# Mutations in a minibinder designed against a Flavobacterium Roadblock/LAMTOR2 domain-containing protein

The starting design is a 72-residue helical minibinder that lays its third and fourth helices against a largely helical face of a Roadblock/LAMTOR2 domain-containing protein from Flavobacterium. All structures and effects on binding described here are computed, and none has been tested by experiment.

Target sequence: MLQQIIENTGIESALLFDANSNVIDSYNMDTPKRIAAMSNTIFEMCKGLTEDLKENNLNQIIIKGEALLIIGNKINNDKYLVSITKDITKLGLLLKVVDNLSNELI

Starting design: SREEAKNMTKEELNKVFEEFFKKAQELGKQGKKYEAYFTALAYLSNYGVDEDLVEEHGKEFSKLARKIRKNQ

Predicted starting complex, target first:
């Protein structure tokens, strides 16, 4: 499912997981269960931070490194998408791509 | 370290998991939610070398993290 949706999008790796860190699907990812567990914990931590700052709606996390971009999207209360690319120069375009993918995965 | 963890048995990894999980629970009960989250991430980063065990351990940490957040 993920493979067909993300083909030709510029996304190199992707992971779909639920609120309990169960992997629903993955594409081009060596350790999907580990990444799901870490990503879910990071999401909970970020939700705690935004709630401390009086924001109750965390929808997206962006991790931009020098040569790696990781975008985490909350699909719904029970599903999360992590998308990874090495093309950090097109963040704006990639955000549109992952938004479209998120709507397809509801 | 992750290299040391690769040489550990599943029984040894489970013992380390139980220590980290207990510590995260204690920190959560003390209202130290960020310390609890970092405890979970430290385990997953350093000892999450077995995909089957990390699936089980990740579920437990995910439940704990959500419980700590919602009870704050």
């Amino acid at each position: 499912m993920l493979q067909q949706i993300i083909e030709n999008t510029g996304i190199e790796s992707a992971l779909l997981f639920d609120a309990n860190s169960n992997v629903i699907d993955s594409y081009n990812m060596d350790t999907p269960k580990r990444i799901a567990a870490m990503s879910n914990t990071i999401f909970e931590m970020c939700k705690g931070l935004t709630e401390d700052l009086k924001e109750n709606n965390l929808n997206q996390i962006i991790i931009k490194g020098e040569a790696l971009l990781i975008i985490g999207n909350k699909i719904n209360n029970d599903k999360y998408l992590v998308s990874i690319t090495k093309d950090i120069t097109k963040l704006g375009l990639l955000l549109k791509v992952v938004d479209n993918l998120s709507n397809e995965l509801i | 370290s992750r290299e040391e963890a690769k040489n550990m048995t599943k029984e040894e990894l489970n013992k380390v998991f139980e220590e980290f999980f207990k510590k995260a629970q204690e920190l959560g009960k003390q209202g130290k939610k960020y310390e609890a989250y970092f405890t979970a991430l430290a385990y997953l980063s350093n000892y999450g070398v077995d995909e089957d065990l990390v699936e089980e351990h990740g579920k437990e940490f995910s439940k704990l993290a959500r419980k700590i957040r919602k009870n704050q």

On binder helix 3, Tyr34, Tyr37, Phe38, Leu41 and Leu44 cover a mostly nonpolar strip formed by target Ala37, Met38, Thr41, Ile42, Met45 and Leu49. Helix 4 makes more polar contacts: its acidic residues gather around target Lys33, its middle meets the target loop from Ala19 to Asn22, and its far end reaches target Glu44 and Glu51. Each round mutates the baseline, meaning the best design so far, and is compared with it.

Round 1. Binder Glu51 to Tyr and Ser62 to Ala together give a design predicted to bind more weakly. In the baseline, Glu51 rests against target Thr31 and Lys33 and hydrogen bonds to the backbone of target Lys33 and Arg34. Ser62, also on helix 4, touches target Asn20 and hydrogen bonds to target Ser21 and Asn40. The mutations remove a carboxylate and a small hydroxyl-bearing side chain, but the variant cannot be placed reliably, and this round does not separate their effects.

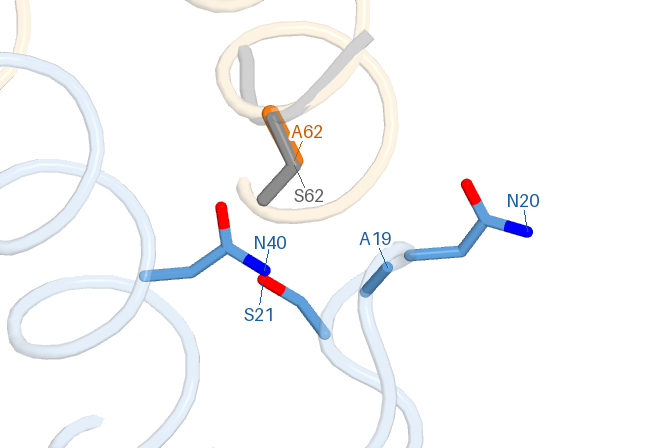
Binder Ser62 to Ala, with the old side chain in gray, the new one in orange, and target Ala19, Asn20, Ser21 and Asn40 in blue. Only one of the repeated predictions is pictured each time, with dashes for its possible hydrogen bonds; the text counts only contacts that most of the models share.

Round 2. With binder Leu44 to Lys and Lys59 to Asn, the design scores far below the baseline. Leu44 originally lies against target Ala37 and Met38, and Lys59 hydrogen bonds to target Asn22. Putting a charge on a nonpolar patch is a plausible cost, as is shortening the reach to the loop, although the variant's contacts are uncertain.

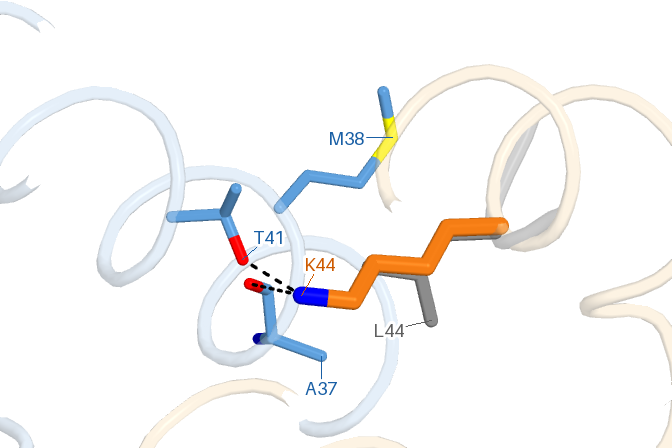
Binder Leu44 to Lys, beside target Ala37, Met38 and Thr41.

Round 3. Binder Val54 to Ala leaves predicted binding about the same. Valine on helix 4 touches target Lys33 and Arg34, whereas alanine reaches only Arg34, and binder Ser62 also loses its packing with target Asn20. The extra bulk of valine appears to add little. The starting design remains the baseline.

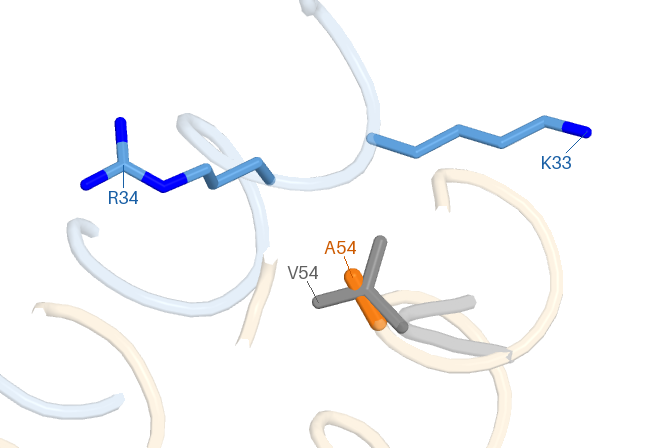
Binder Val54 to Ala, with target Lys33 and Arg34.

Round 4. Combining binder Glu51 to Tyr with Arg66 to Phe is predicted to destabilize the complex greatly. Arg66, on helix 4, hydrogen bonds to target Asn20 and the backbone of target Ala19 while leaning on target Glu44. A phenylalanine side chain cannot make those bonds, and tyrosine may be a poor substitute for glutamate at the target backbone. No dependable model of the complex emerges, and either mutation could be responsible.

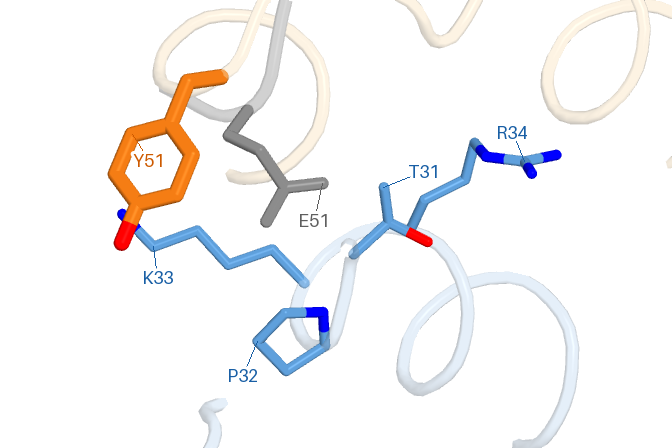
Binder Glu51 to Tyr, near target Thr31, Pro32, Lys33 and Arg34.

Round 5. The variant carrying binder Lys33 to Asp and Gly58 to Leu is far inferior by the score. In the baseline, binder Lys33 on helix 3 forms a salt bridge with target Asp52, and Gly58 on helix 4 just grazes target Ser21 and Ala37. Aspartate would face a like charge, and leucine may not fit where glycine does. Both explanations are inferences, as the variant's placement is unresolved.

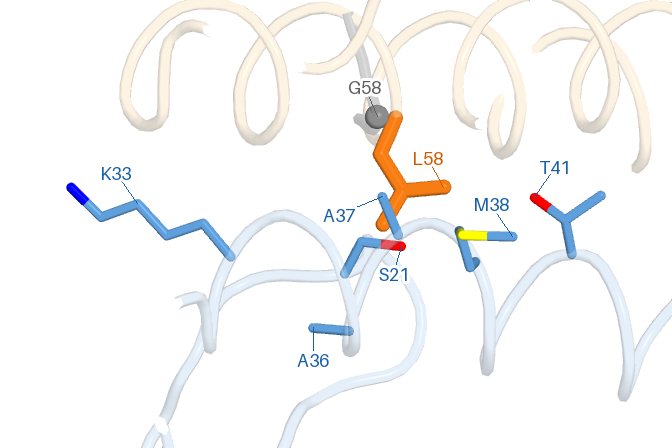
Binder Gly58 to Leu, with the variant laid onto the baseline's pose, among target Ser21, Lys33, Ala36, Ala37, Met38 and Thr41.

Round 6. Binder Lys59 to Met and Arg69 to Glu are predicted to weaken binding. Arg69, near the end of helix 4, forms salt bridges with target Glu44 and Glu51, although it also lies close to the positive target Lys47. Reversing its charge may create more repulsion than it relieves, while methionine gives up the polar tip that meets target Asn22. The variant's model is too uncertain to confirm either effect.

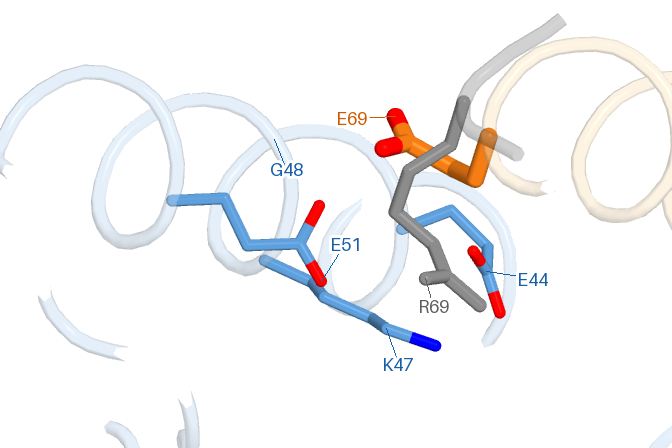
Binder Arg69 to Glu, with target Glu44, Lys47, Gly48 and Glu51.

Round 7. Binder Glu51 to Asp, paired with Val54 to Ala, scores below the baseline. Aspartate keeps the packing against target Thr31 and Lys33 and the hydrogen bonds to the backbone of target Lys33 and Arg34, and the only contacts lost are those lost in round 3. Because Ala54 alone makes little difference, the decline points to Asp51, at least in this pairing. Its shorter reach may strain the geometry, but the contacts do not explain the result.

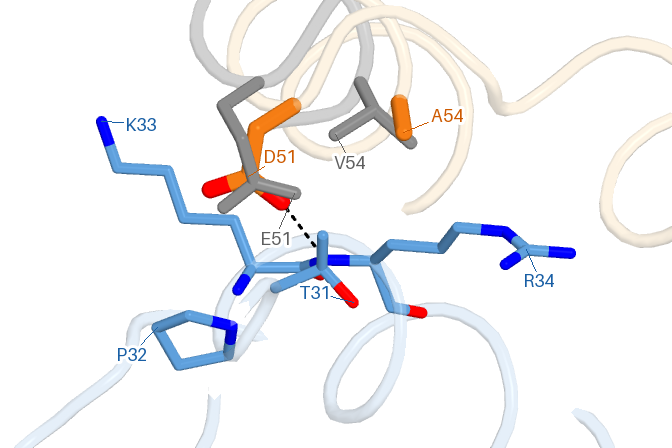
Binder Glu51 to Asp and Val54 to Ala, beside target Thr31, Pro32, Lys33 and Arg34.

Round 8. After binder Leu41 to Pro and Arg69 to Asp, the design is predicted to bind much more weakly. Leu41 normally sits in the middle of the nonpolar strip, on target Thr41, Ile42 and Met45. Proline offers less packing surface and tends to break helices, while Asp69 would face the acidic target Glu44 and Glu51. Both could contribute, and the binder finds no well-defined position.

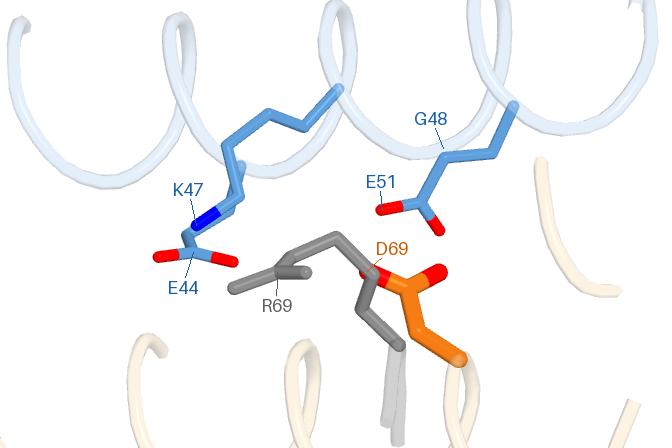
Binder Arg69 to Asp, with target Glu44, Lys47, Gly48 and Glu51.

Round 9. Binder Tyr34 to Leu and Arg66 to Lys make the design inferior by the score. Tyr34 packs against target Leu49 and hydrogen bonds to target Asp52 and the backbone of target Gly48 and Leu49. Leucine lacks the hydroxyl, and lysine keeps arginine's charge without its broad hydrogen-bonding head. Lost polar contacts are a reasonable guess, though the new arrangement cannot be established.

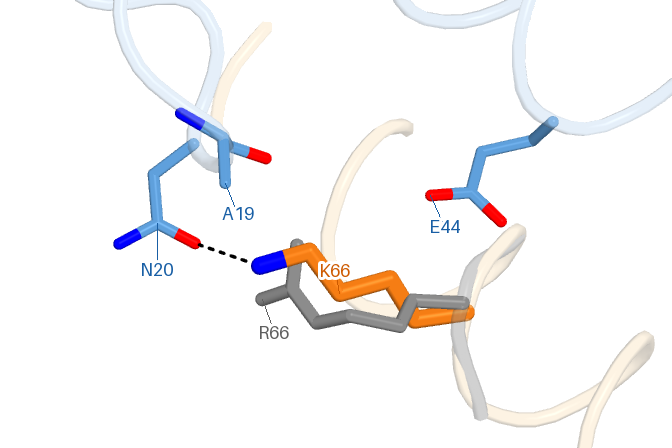
Binder Arg66 to Lys, near target Ala19, Asn20 and Glu44.

Round 10. Binder Ser45 to Gly and Ala65 to Phe are predicted to stabilize the complex, and both enter the baseline. Gly45 on helix 3 retains the hydrogen bond from its backbone to target Arg34. On helix 4, where Ala65 touches only target Glu44, Phe65 also covers target Thr41. Elsewhere, binder Arg2, Lys33 and Tyr37 gain packing with target Arg34, Gly48 and Glu44, respectively, while binder Leu41, Val54 and Arg66 lose it with target Met45, Lys33 and Glu44. The ring plausibly fills space that alanine leaves open, but this round cannot divide the credit.

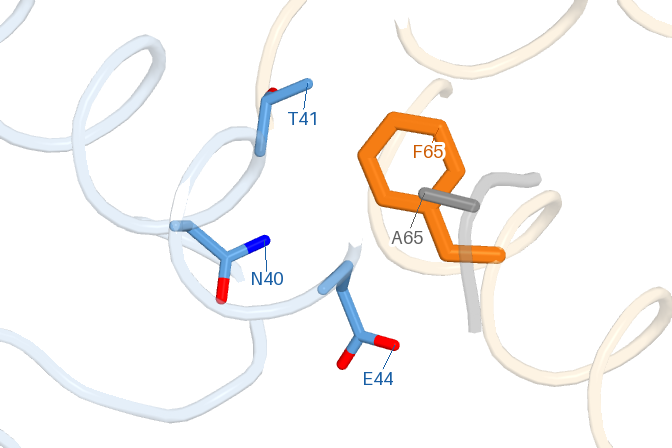
Binder Ala65 to Phe, with target Asn40, Thr41 and Glu44.

Round 11. With binder Tyr34 to His and Gly58 to His, the design falls far below the baseline in score. The shorter His34 may miss tyrosine's hydrogen bonds to target Gly48, Leu49 and Asp52. Gly58 skims target Asn20, Ser21 and Ala37, so histidine could crowd that spot, as leucine might in round 5. Neither mutation is isolated, and the modeled docking is unreliable.

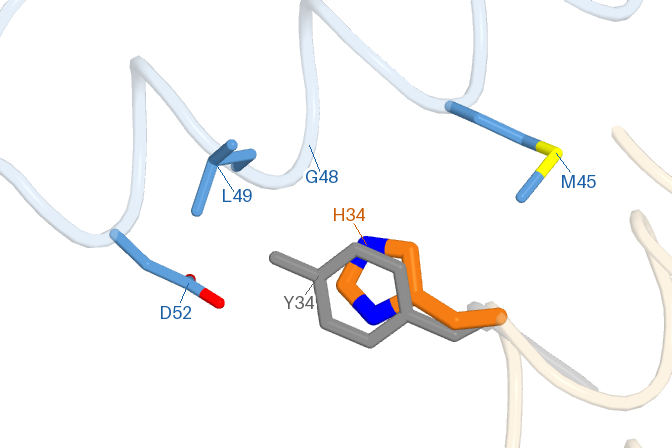
Binder Tyr34 to His, among target Met45, Gly48, Leu49 and Asp52.

Round 12. Binder Ser62 to Ala on its own yields a design predicted to bind more tightly, which becomes the baseline. Alanine stays against target Asn20 but gives up the hydrogen bonds to target Ser21 and Asn40. The contacts do not account for the gain, though those bonds may not repay the cost of removing a hydroxyl from water. The result casts suspicion on binder Tyr51 in round 1, with the caveat that the baselines differ.

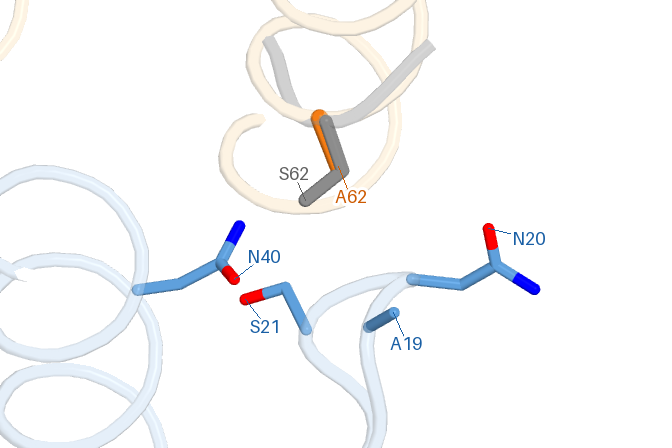
Binder Ser62 to Ala, beside target Ala19, Asn20, Ser21 and Asn40.

Round 13. Binder Arg2 to Lys and Glu11 to Ala score about level with the baseline and are not kept. Lys2 on helix 1 loses arginine's packing with target Arg34 but still holds a positive charge near it. Position 11 on helix 2 has no lasting contact with the target in either form. The hydrogen bond from binder Lys59 to target Asn22 also disappears, at little apparent cost.

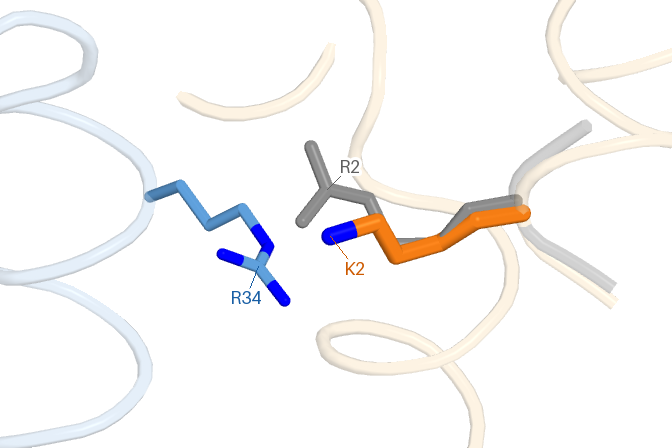
Binder Arg2 to Lys, next to target Arg34.

Round 14. Binder Arg2 to Lys together with Phe65 to Ile is predicted to destabilize the complex severely. Lys2 behaves as in round 13. Ile65 keeps contact with target Glu44 but no longer reaches target Thr41, and binder Tyr37 loses its packing with Glu44. Contacts regained by binder Leu41, Arg66 and Arg69, with target Met45, Ala19 and Lys47 respectively, do not compensate. Since Lys2 appears tolerated, the likely cause is the exchange of a broad ring for a shorter, branched side chain.

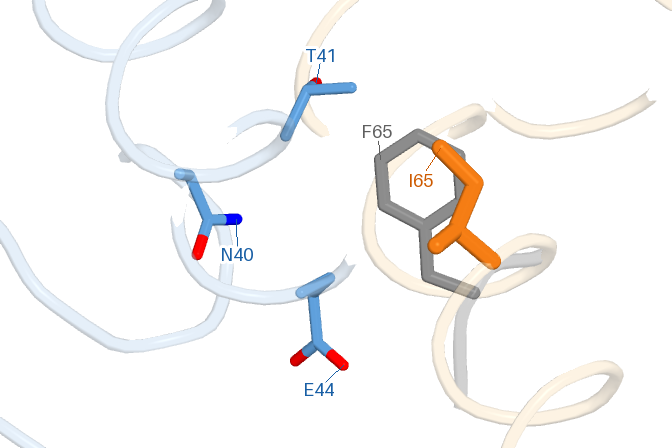
Binder Phe65 to Ile, with target Asn40, Thr41 and Glu44.

Round 15. The pair binder Asp52 to Tyr and Lys59 to Ser is markedly inferior by the score. Binder Asp52 on helix 4 forms a salt bridge with target Lys33 that neutral tyrosine cannot replace, and serine may be too short to reach target Asn22. Round 13 suggests that the latter bond is dispensable, making the salt bridge the likelier loss, but the mutations are not separated and the variant's binding mode is unclear.

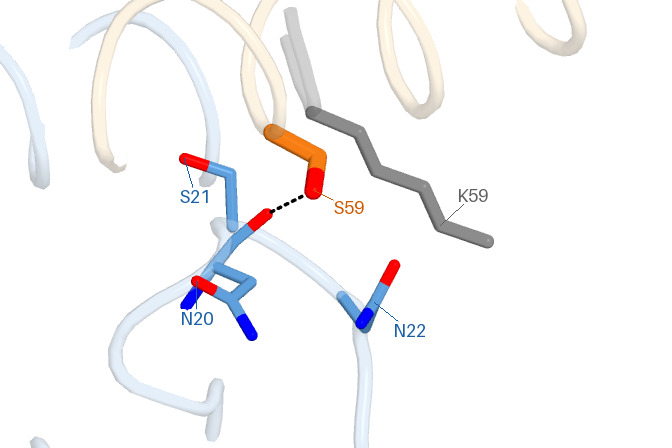
Binder Lys59 to Ser, near target Asn20, Ser21 and Asn22.

Round 16. Binder Arg2 to Tyr and Val54 to Ala score above the baseline, and both are kept. Tyr2 lies against target Arg34 as arginine does, but without the like charge, and Ala54 preserves valine's contact with the same residue. Relief of repulsion would fit the lack of gain with lysine at position 2. Ala54 is neutral alone in round 3, but on an earlier baseline, so it may still contribute here.

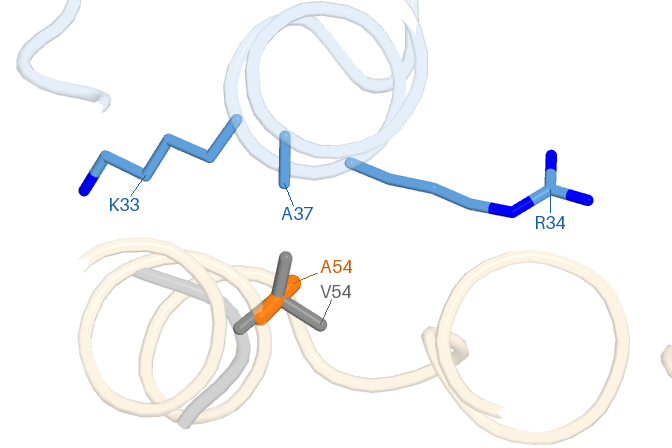
Binder Val54 to Ala, with target Lys33, Arg34 and Ala37.

The best design overall comes from round 16 and carries Arg2 to Tyr, Ser45 to Gly, Val54 to Ala, Ser62 to Ala and Ala65 to Phe. It is predicted to bind far more tightly than the starting design, and its interface is modeled with confidence.

Final design: SYEEAKNMTKEELNKVFEEFFKKAQELGKQGKKYEAYFTALAYLGNYGVDEDLAEEHGKEFAKLFRKIRKNQ

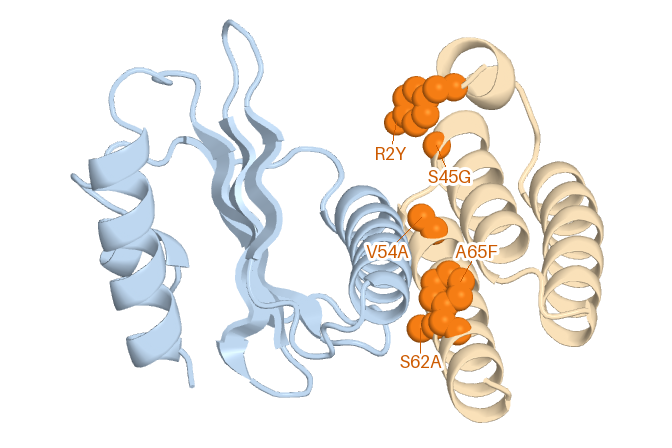
The whole final complex, with the target in pale blue, the binder in pale orange, and side chains that differ from the start as orange spheres.

The predictions favor a binder that covers the target's nonpolar strip with leucines at positions 41 and 44 and aromatic side chains at 34, 37 and 38, with Tyr34 also supplying hydrogen bonds. Phenylalanine at binder position 65 extends that cover over target Thr41 and Glu44. Around this center, the favored designs keep complementary charges: binder Glu51, Asp52 and Glu55 around target Lys33, binder Lys33 opposite target Asp52, and binder Arg69 at target Glu44 and Glu51. Binder Arg66 adds a hydrogen bond to target Asn20. Small side chains suit binder positions 45, 54, 58 and 62, and an uncharged ring appears preferable at position 2, beside target Arg34.

The predictions disfavor reversing or removing the paired charges, replacing binder Tyr34, Glu51 or Arg66, putting charge or proline into the nonpolar face of helix 3, enlarging Gly58, and trading Phe65 for isoleucine. Most of these cautions rest on paired mutations, so the share of each position remains uncertain.